A binder for this bacterial polyketide cyclase has to manage two kinds of chemistry at once. The site is mostly loops, with a greasy stretch of proline, glycine and phenylalanine near a polar patch of aspartate, serine and glutamine. Covering the first can displace water favorably, while covering the second means replacing the hydrogen bonds that water supplied. Every structure and outcome here was predicted by a model, and none was measured.

The target sequence: MFLRRSSAALVLGISATAFAQSPAPTAAQRALIDLHYSAYGVAGDAAKIFPQTTTPDFQSCGANGSDCQGREPLAGQLGGIKKGLPDMKWEVLEVIAAGDRIIVRGQGSGTPAGPFFGVPHTGRSFKVMSIDIHTLRDGKIAYTHHLEDWAGAIRQLTGQPGH

The starting nanobody: QVQLVESGGGLVQAGGSLRLSCAASGFTISDAVPAWYRQAPGKEREWVAAILDDDSDPRYADSVKGRFTISRDNAKNTVYLQMNSLKPEDTAVYYCNVARIGRSGSLLMYWGQGTQVTVSA

Computed backbone of the complex, before any changes:
Amino acid sequence: MFLRRSSAALVLGISATAFAQSPAPTAAQRALIDLHYSAYGVAGDAAKIFPQTTTPDFQSCGANGSDCQGREPLAGQLGGIKKGLPDMKWEVLEVIAAGDRIIVRGQGSGTPAGPFFGVPHTGRSFKVMSIDIHTLRDGKIAYTHHLEDWAGAIRQLTGQPGH
Amino acid sequence: QVQLVESGGGLVQAGGSLRLSCAASGFTISDAVPAWYRQAPGKEREWVAAILDDDSDPRYADSVKGRFTISRDNAKNTVYLQMNSLKPEDTAVYYCNVARIGRSGSLLMYWGQGTQVTVSA
């Protein structure tokens, strides 16, 4: 009684899984980002928050690495801006993680209490989109490259002729 | 590194005059929009005056128009507020403010520590 040899070919599917996963932040990374941006609205205290979210050597720089500010000067600038924008809010819209880099798309908003960077006081409000690229080290933000569409915000404030 | 230092405040009788000065260091005021704000006890800080371009567009809050004049001296890196016909309701701490957009497009805004103005009846 001869049993036929069935050659079971093991088909090793080469799954070249195209990595389609959205680069979402970890829970720890998301919590860090939420705390960091809570400093930006008028209710936030950047001088207390930034030591918790940034490294001691933290730098926040604009385009091409210009206008760099460390932790304390940045907290001071935010405090000063809030005096001119007493209803300032800053919302996190999107968080993208890529290794030790975190990209945050945000939206700032406010109603200037007086003239705003050469625009007459009219009572208008603005929304400004931001893009920040953070470099993390030891679970804290060591470096931020930031860009905000302030030209767009200023155009919103000039929407009607001011007097 | 940037400092704004206000001076020229004091006690004055109603109808009198004061001239406030704001000396800037670590910052060039000719590149910026200078302004004055004030804050009375228990009130929000309010805008008083600003120069919106090269000294050709001074602007004032309605409560001070015709009485106050903002000016600057770029050689002295100093902003002034001439306050005439002072009223008791002008009593406040007066703050110098300068603002500009940096090379990166960032907002840069600086405030002085303030000078007290008290107008007695």
């Amino acid at each position: 009684m001869f049993l036929r040899r069935s050659s079971a070919a093991l088909v090793l599917g080469i799954s070249a899984t195209a990595f389609a996963q959205s680069p979402a932040p970890t829970a720890a990374q998301r919590a860090l980002i939420d705390l960091h941006y809570s400093a930006y609205g008028v209710a936030g205290d950047a001088a207390k928050i930034f030591p918790q979210t940034t490294t001691p050597d933290f730098q926040s720089c604009g385009a091409n690495g210009s206008d760099c500010q460390g932790r304390e000067p940045l907290a001071g600038q935010l405090g000063g801006i809030k005096k001119g924008l007493p209803d300032m809010k800053w919302e996190v819209l999107e968080v993208i993680a890529a290794g030790d880099r975190i990209i945050v798309r945000g939206q700032g908003s406010g109603t200037p209490a007086g003239p705003f960077f050469g625009v007459p006081h009219t009572g208008r409000s603005f929304k400004v989109m931001s893009i920040d690229i953070h470099t993390l080290r030891d679970g804290k933000i060591a470096y931020t490259h930031h860009l905000e569409d302030w030209a767009g915000a200023i155009r919103q404030l000039t929407g009607q002729p001011g007097h | 590194q940037v400092q704004l230092v206000e001076s020229g405040g004091g006690l004055v009788q109603a109808g009198g005059s004061l001239r406030l000065s704001c000396a800037a260091s670590g910052f060039t005021i000719s590149d910026a929009v200078p302004a004055w704000y004030r804050q009375a006890p228990g009130k929000e800080r309010e805008w008083v005056a600003a120069i919106l371009d090269d000294d050709s567009d001074p602007r004032y809050a309605d409560s001070v128009k015709g009485r106050f004049t903002i000016s600057r001296d770029n050689a002295k890196n100093t902003v002034y507020l001439q306050m005439n016909s002072l009223k008791p309701e002008d009593t406040a701490v007066y703050y110098c403010n300068v603002a500009r957009i940096g090379r990166s497009g960032s907002l840069l805004m600086y405030w002085g520590q303030g000078t007290q103005v008290t107008v007695s009846a």

Numbering runs sequentially along each chain rather than following an antibody scheme. Each candidate was built on, and compared with, the best design so far, called the reference.

## Candidate 1: A99→Y + Y110→T

In the binder's CDR3, A99 rested against target F117, and Y110 only grazed target Q77. The A99→Y + Y110→T variant was predicted to perform far worse than the reference. It had no reliable pose. Tyrosine may have been too bulky for the alanine's space, but the effects of the two substitutions could not be separated.

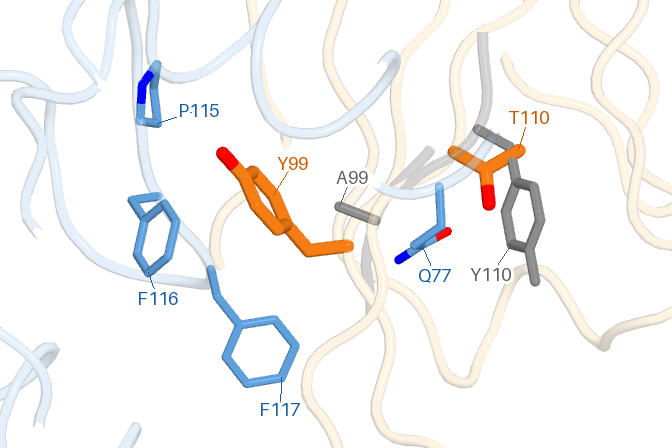
A99→Y + Y110→T near target Q77, P115, F116 and F117, with old side chains gray, new ones orange and target residues blue. These views use one predicted model apiece and draw its polar contacts as dashes; the description keeps to bonds found in a majority of the models.

## Candidate 2: M109→L

CDR3 residue M109 lay against target I81 and F117, and its backbone hydrogen-bonded to Q77. Modelled with the target, the leucine variant was seemingly a much weaker binder, with no dependable placement. Both side chains are hydrophobic, so shape was the likely problem: branched leucine may not fit where flexible methionine did.

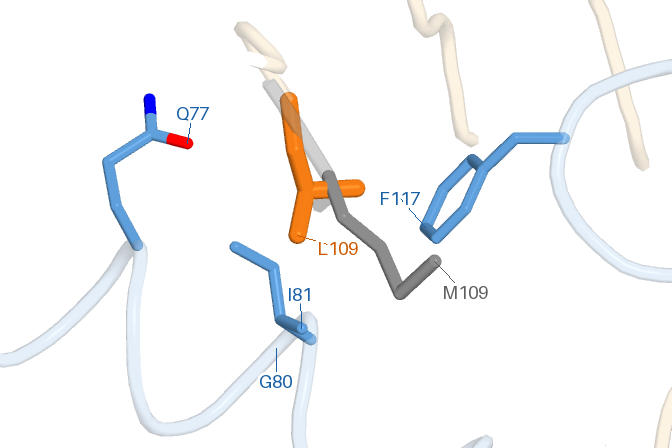
M109→L beside target Q77, G80, I81 and F117.

## Candidate 3: S104→V

S104 in CDR3 touched target G62, A63 and D67, bonding to D67 through both backbone and hydroxyl. Following S104→V, the target was expected to be bound less well. Valine kept G62 and A63, and binder I101 reached target F117, but the bonds to D67 vanished. A branched, nonpolar residue probably suited this polar turn poorly.

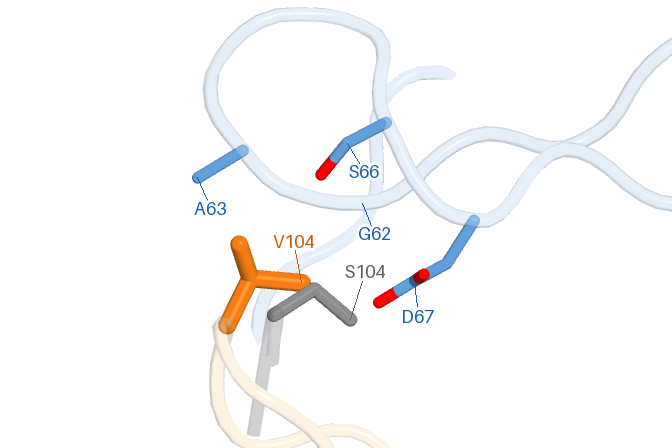
S104→V beside target G62, A63, S66 and D67.

## Candidate 4: Y110→Q

Binder Y110 had only its marginal contact with target Q77. In the model, glutamine here appeared to impair binding. It brushed Q77 just as lightly, so the contacts did not explain the loss.

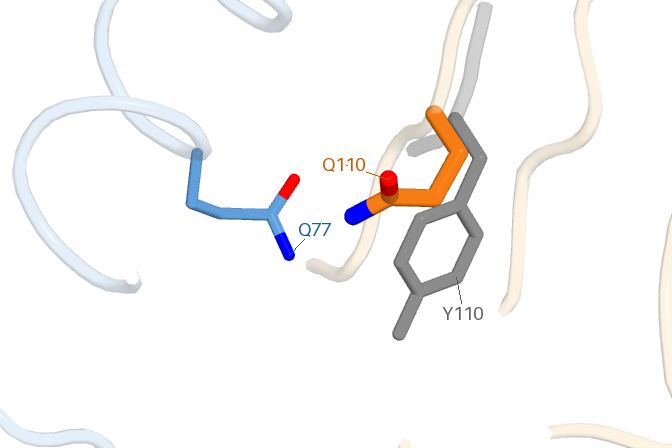
Y110→Q near target Q77.

## Candidate 5: L107→E

CDR3 residue L107 nestled against target F116, F117 and W150. With L107→E, the binder's predicted hold loosened greatly, and no convincing complex emerged. Burying a carboxylate among aromatic rings would strip away its water with little compensation, a likely cause.

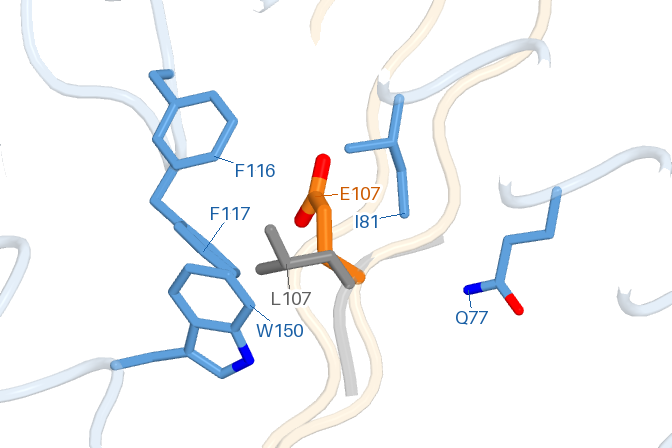
L107→E among target Q77, I81, F116, F117 and W150.

## Candidate 6: Y110→G

This substitution removed the binder side chain that skimmed target Q77. The variant was computed to perform far worse than the reference and lacked a credible pose. Taken with the glutamine result, this suggested that tyrosine supported the binder's own loop, a job that target contacts would not reveal.

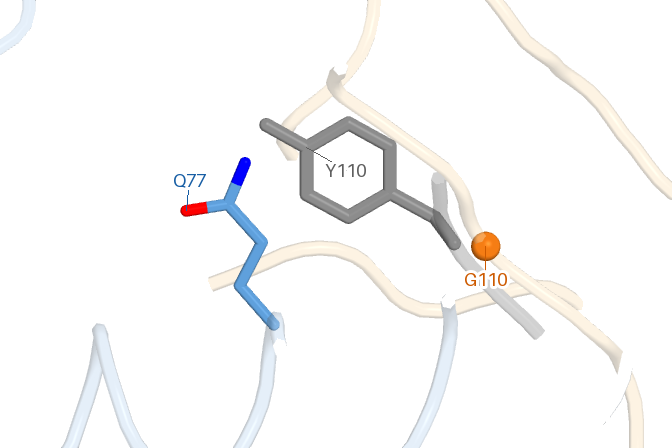
Y110→G near target Q77.

## Candidate 7: L52→I

L52 in CDR2 covered target P115, G118 and P120. The modelled isoleucine variant looked like a much weaker binder. It kept only G118, and new contacts elsewhere (binder I101 with target F117, binder L107 with target I81) did not compensate. Branching closer to the backbone probably cost it the reach to both prolines.

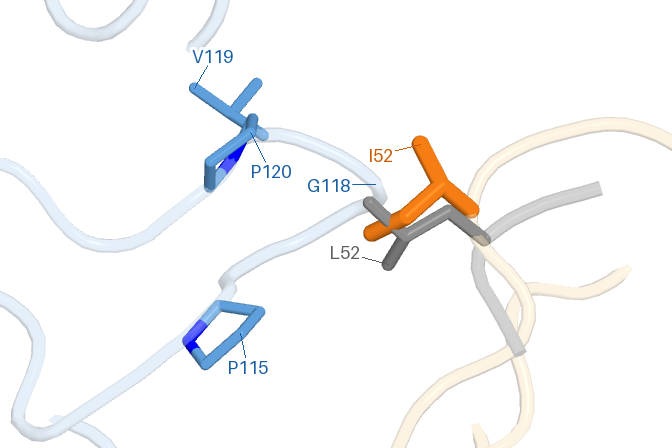
L52→I beside target P115, G118, V119 and P120.

## Candidate 8: A50→Y

CDR2 residue A50 sat against target P115. After A50→Y, the target was predicted to be bound about as well as before. Tyrosine touched P115 and P120 and hydrogen-bonded to the H121 backbone, while binder I101 met F117. However, binder L52 lost P115, so gains and losses may have cancelled. The starting design remained the reference.

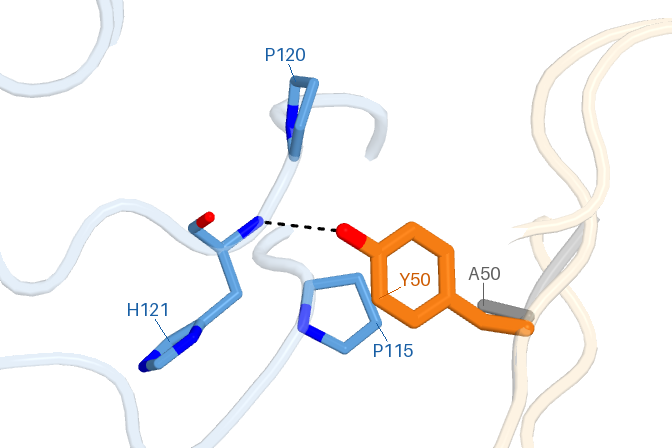
A50→Y beside target P115, P120 and H121.

## Candidate 9: S104→G + G105→F

Binder S104 touched target G62 and A63 and bonded to D67, while G105 barely reached W150. The modelled pair appeared to enhance binding and became the reference.

G104 formed a backbone-to-backbone hydrogen bond with target A63, and F105 leaned on that alanine. Both backbones bonded to D67, which binder S106 now also engaged through backbone and side chain. Glycine's flexibility may have let the loop settle around the aspartate, though neither substitution could be credited alone.

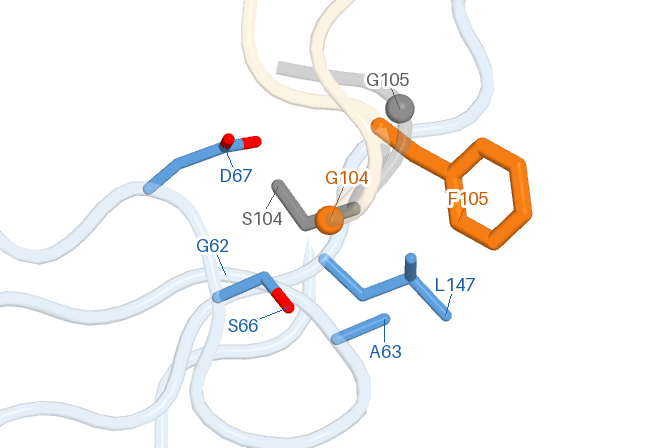
S104→G + G105→F beside target G62, A63, S66, D67 and L147.

## Candidate 10: V33→F

V33 in CDR1 touched target F117. With V33→F, the predicted grip tightened, and the substitution was carried forward. The ring covered both F117 and G118, plausibly because a glycine leaves room for a flat side chain to approach. Contact with target Q77 also passed from binder Y110 to L108.

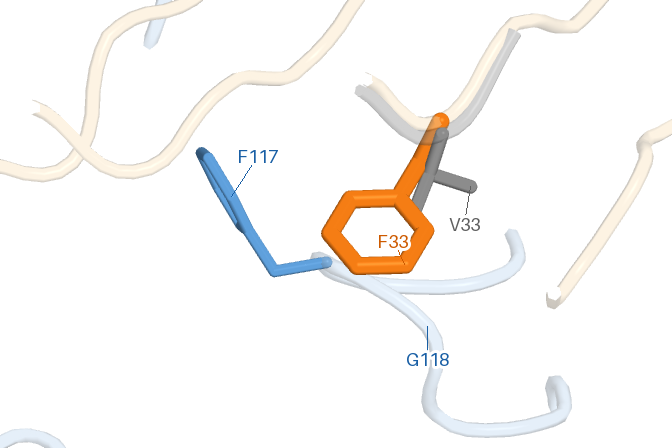
V33→F beside target F117 and G118.

## Candidate 11: R100→P

CDR3 residue R100 scarcely touched target F117. The R100→P variant was predicted to perform far worse than the reference, with no trustworthy pose. So slight a contact could hardly explain that. More likely, proline's constrained backbone disturbed the base of the loop.

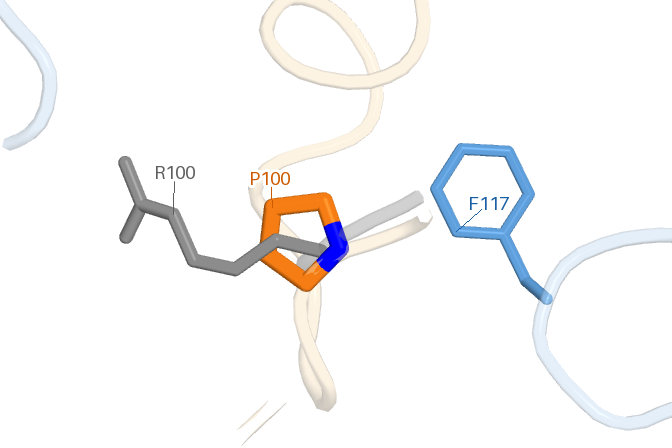
R100→P near target F117, with the variant laid onto the reference's pose.

## Candidate 12: L108→F

L108 in CDR3 now rested on target Q77. Modelled in the complex, the phenylalanine variant was seemingly a stronger binder, and it became the reference.

F108 spread across target D67, Q69 and Q77. Binder I101 gained F117 and M109 gained F116, although framework R45 lost K83. Polar side chains also offer methylene and flat amide surfaces, which a broad ring could probably cover better than leucine.

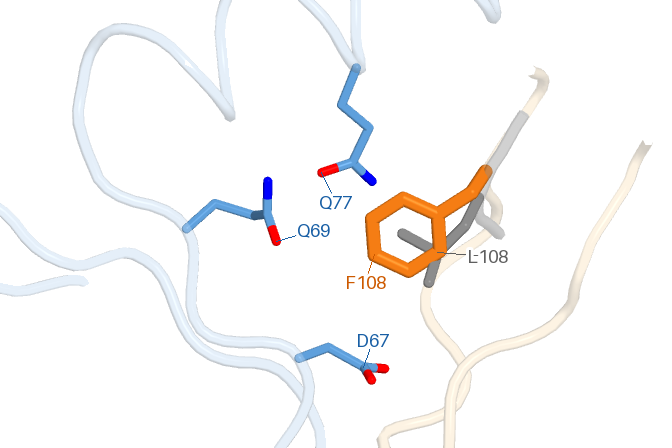
L108→F against target D67, Q69 and Q77.

## Candidate 13: L107→P

Besides touching target F116, F117 and W150, binder L107 now made a backbone hydrogen bond to Q77. Following L107→P, the target was expected to be bound far less well. Proline kept only F117, and the pose shifted, pulling binder Y37, W47 and L52 off target A113, H121 and P115, respectively. Like glutamate, it seemed unable to replace leucine's hydrophobic bulk, and it also lacks a backbone NH.

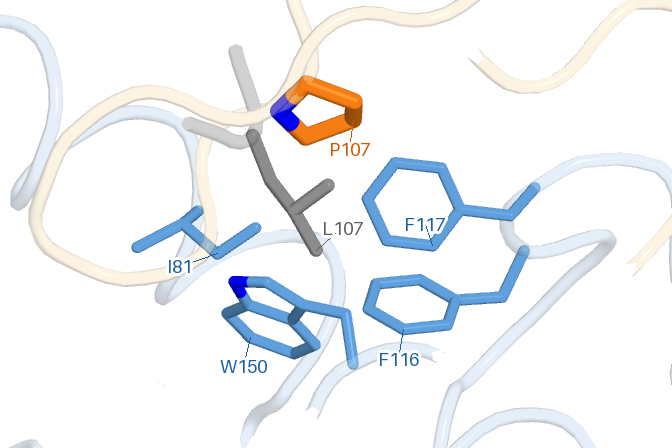
L107→P among target I81, F116, F117 and W150.

## Candidate 14: L52→S + G104→S

Binder L52 spanned target P115, G118 and P120, while the G104 backbone bonded to A63 and D67. The modelled combination appeared to impair binding. S52 made no lasting contact. S104 touched G62 and bonded to S66 and D67, but both it and binder F105 were no longer engaged with A63. Given the isoleucine result, the uncovered prolines were a plausible cause, though not an isolated one.

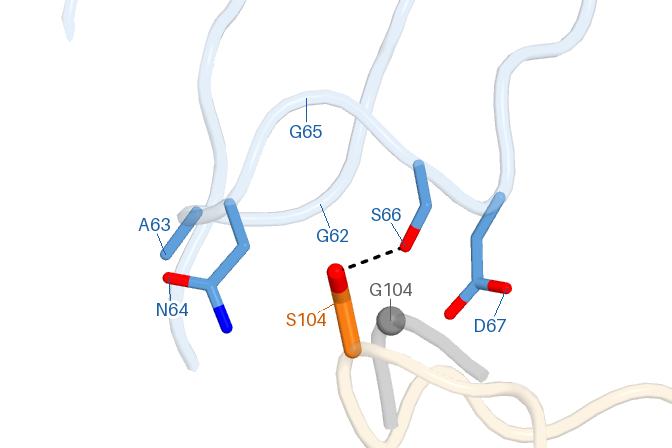
G104→S beside the target loop from G62 to D67.

## Candidate 15: S106→T

CDR3 residue S106 hydrogen-bonded to target D67 and H146. With S106→T, the computed hold was essentially unchanged, and serine stayed. Threonine preserved those bonds, presumably because it retains the hydroxyl, and added packing against H146. Elsewhere, binder Y110 regained Q77 while I101 lost F117.

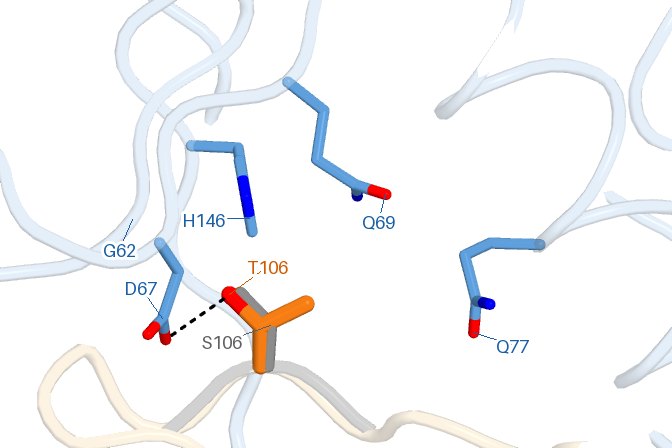
S106→T among target G62, D67, Q69, Q77 and H146.

## Candidate 16: F105→L + S106→P

Binder F105 lay on target A63 with a backbone bond to D67, and S106 bonded to D67 and H146. The variant was predicted to perform worse than the reference. L105 merely brushed D67 and W150, while P106 touched D67 without bonding. Proline has neither hydroxyl nor NH, so lost hydrogen bonds probably mattered, but leucine may have shared the blame.

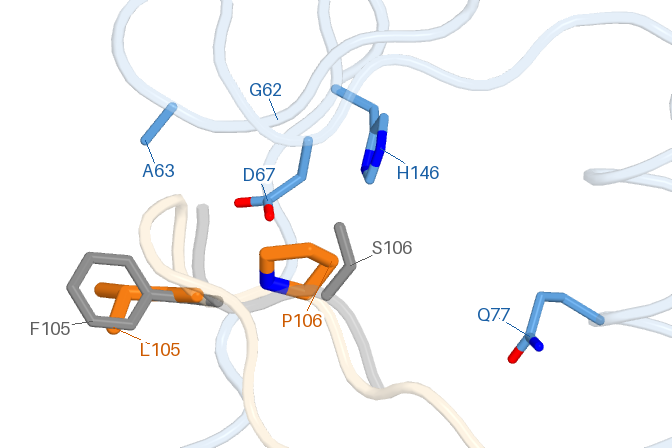
F105→L + S106→P near target G62, A63, D67, Q77 and H146.

## Candidate 17: F33→L

Binder F33 covered target F117 and G118. The modelled leucine variant seemed a weaker binder. Like the original valine, it reached only F117, supporting the inference that the ring's wider coverage was what helped.

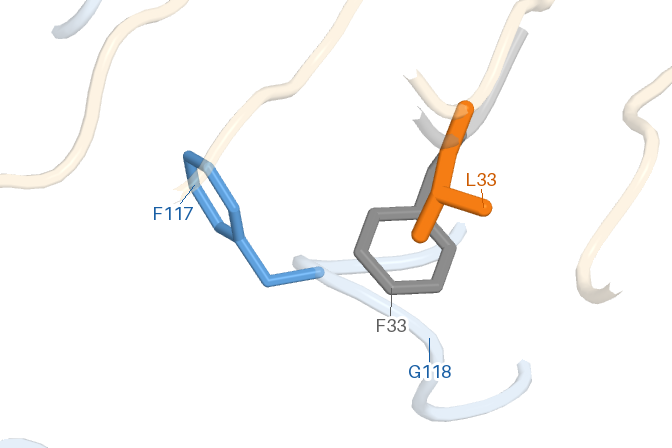
F33→L beside target F117 and G118.

## Candidate 18: I101→L + G104→S

In CDR3, I101 touched target F117, and G104 made backbone bonds to A63 and D67. After both substitutions, the target was predicted to be bound about as well as by the reference, so neither was kept.

L101 retained F117, while S104 bonded to N64, S66 and D67. Binder F105 left A63 and D67 for W150, A151 and I154. The loop apparently had a comparable alternative arrangement, which pointed further toward L52→S as the trouble in candidate 14.

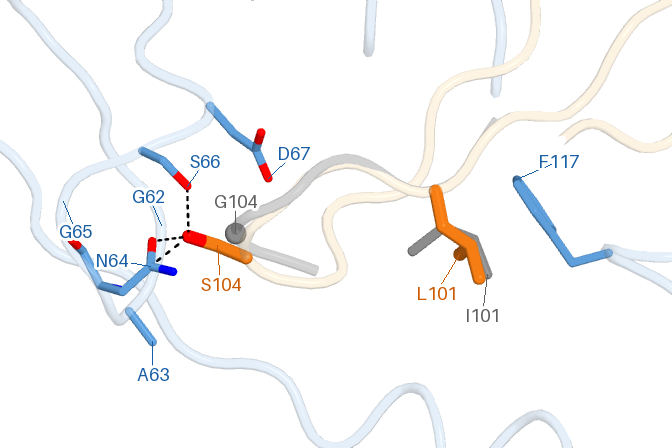
I101→L + G104→S near target F117 and the loop from G62 to D67.

## What this target wants

The best design was candidate 12, carrying V33→F + S104→G + G105→F + L108→F. It was predicted to bind far better than the starting nanobody, with a confidently modelled interface.

Its sequence: QVQLVESGGGLVQAGGSLRLSCAASGFTISDAFPAWYRQAPGKEREWVAAILDDDSDPRYADSVKGRFTISRDNAKNTVYLQMNSLKPEDTAVYYCNVARIGRGFSLFMYWGQGTQVTVSA

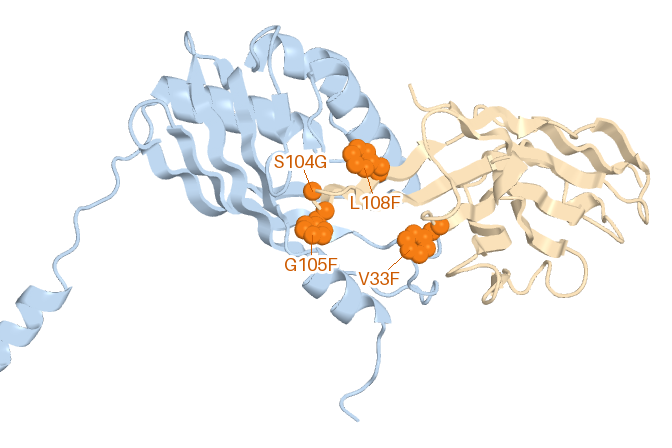
The final complex, with the target pale blue, the binder pale orange and side chains that differ from the start as orange spheres.

On the hydrophobic side, the predictions favored closely fitted side chains: binder F33 over target F117 and G118, L52 across P115 and P120, L107 against F116, F117 and W150, and M109 against I81 and the phenylalanines. Framework Y37, W47 and W111 added contacts, but were never varied.

On the polar side, they favored a CDR3 that surrounded target D67 with backbone hydrogen bonds from binder residues 103 to 106. That went with glycine or serine at 104, phenylalanine at 105, a small hydroxyl side chain at 106 to reach H146, and phenylalanine at 108 across D67, Q69 and Q77.

The predictions disfavored glutamate at binder position 107, proline at 100 or 107, valine at 104, and glutamine or glycine in place of Y110, despite its slight contact. Even the conservative-looking L52→I and M109→L fared very poorly in the models, suggesting that shape mattered here as much as hydrophobicity.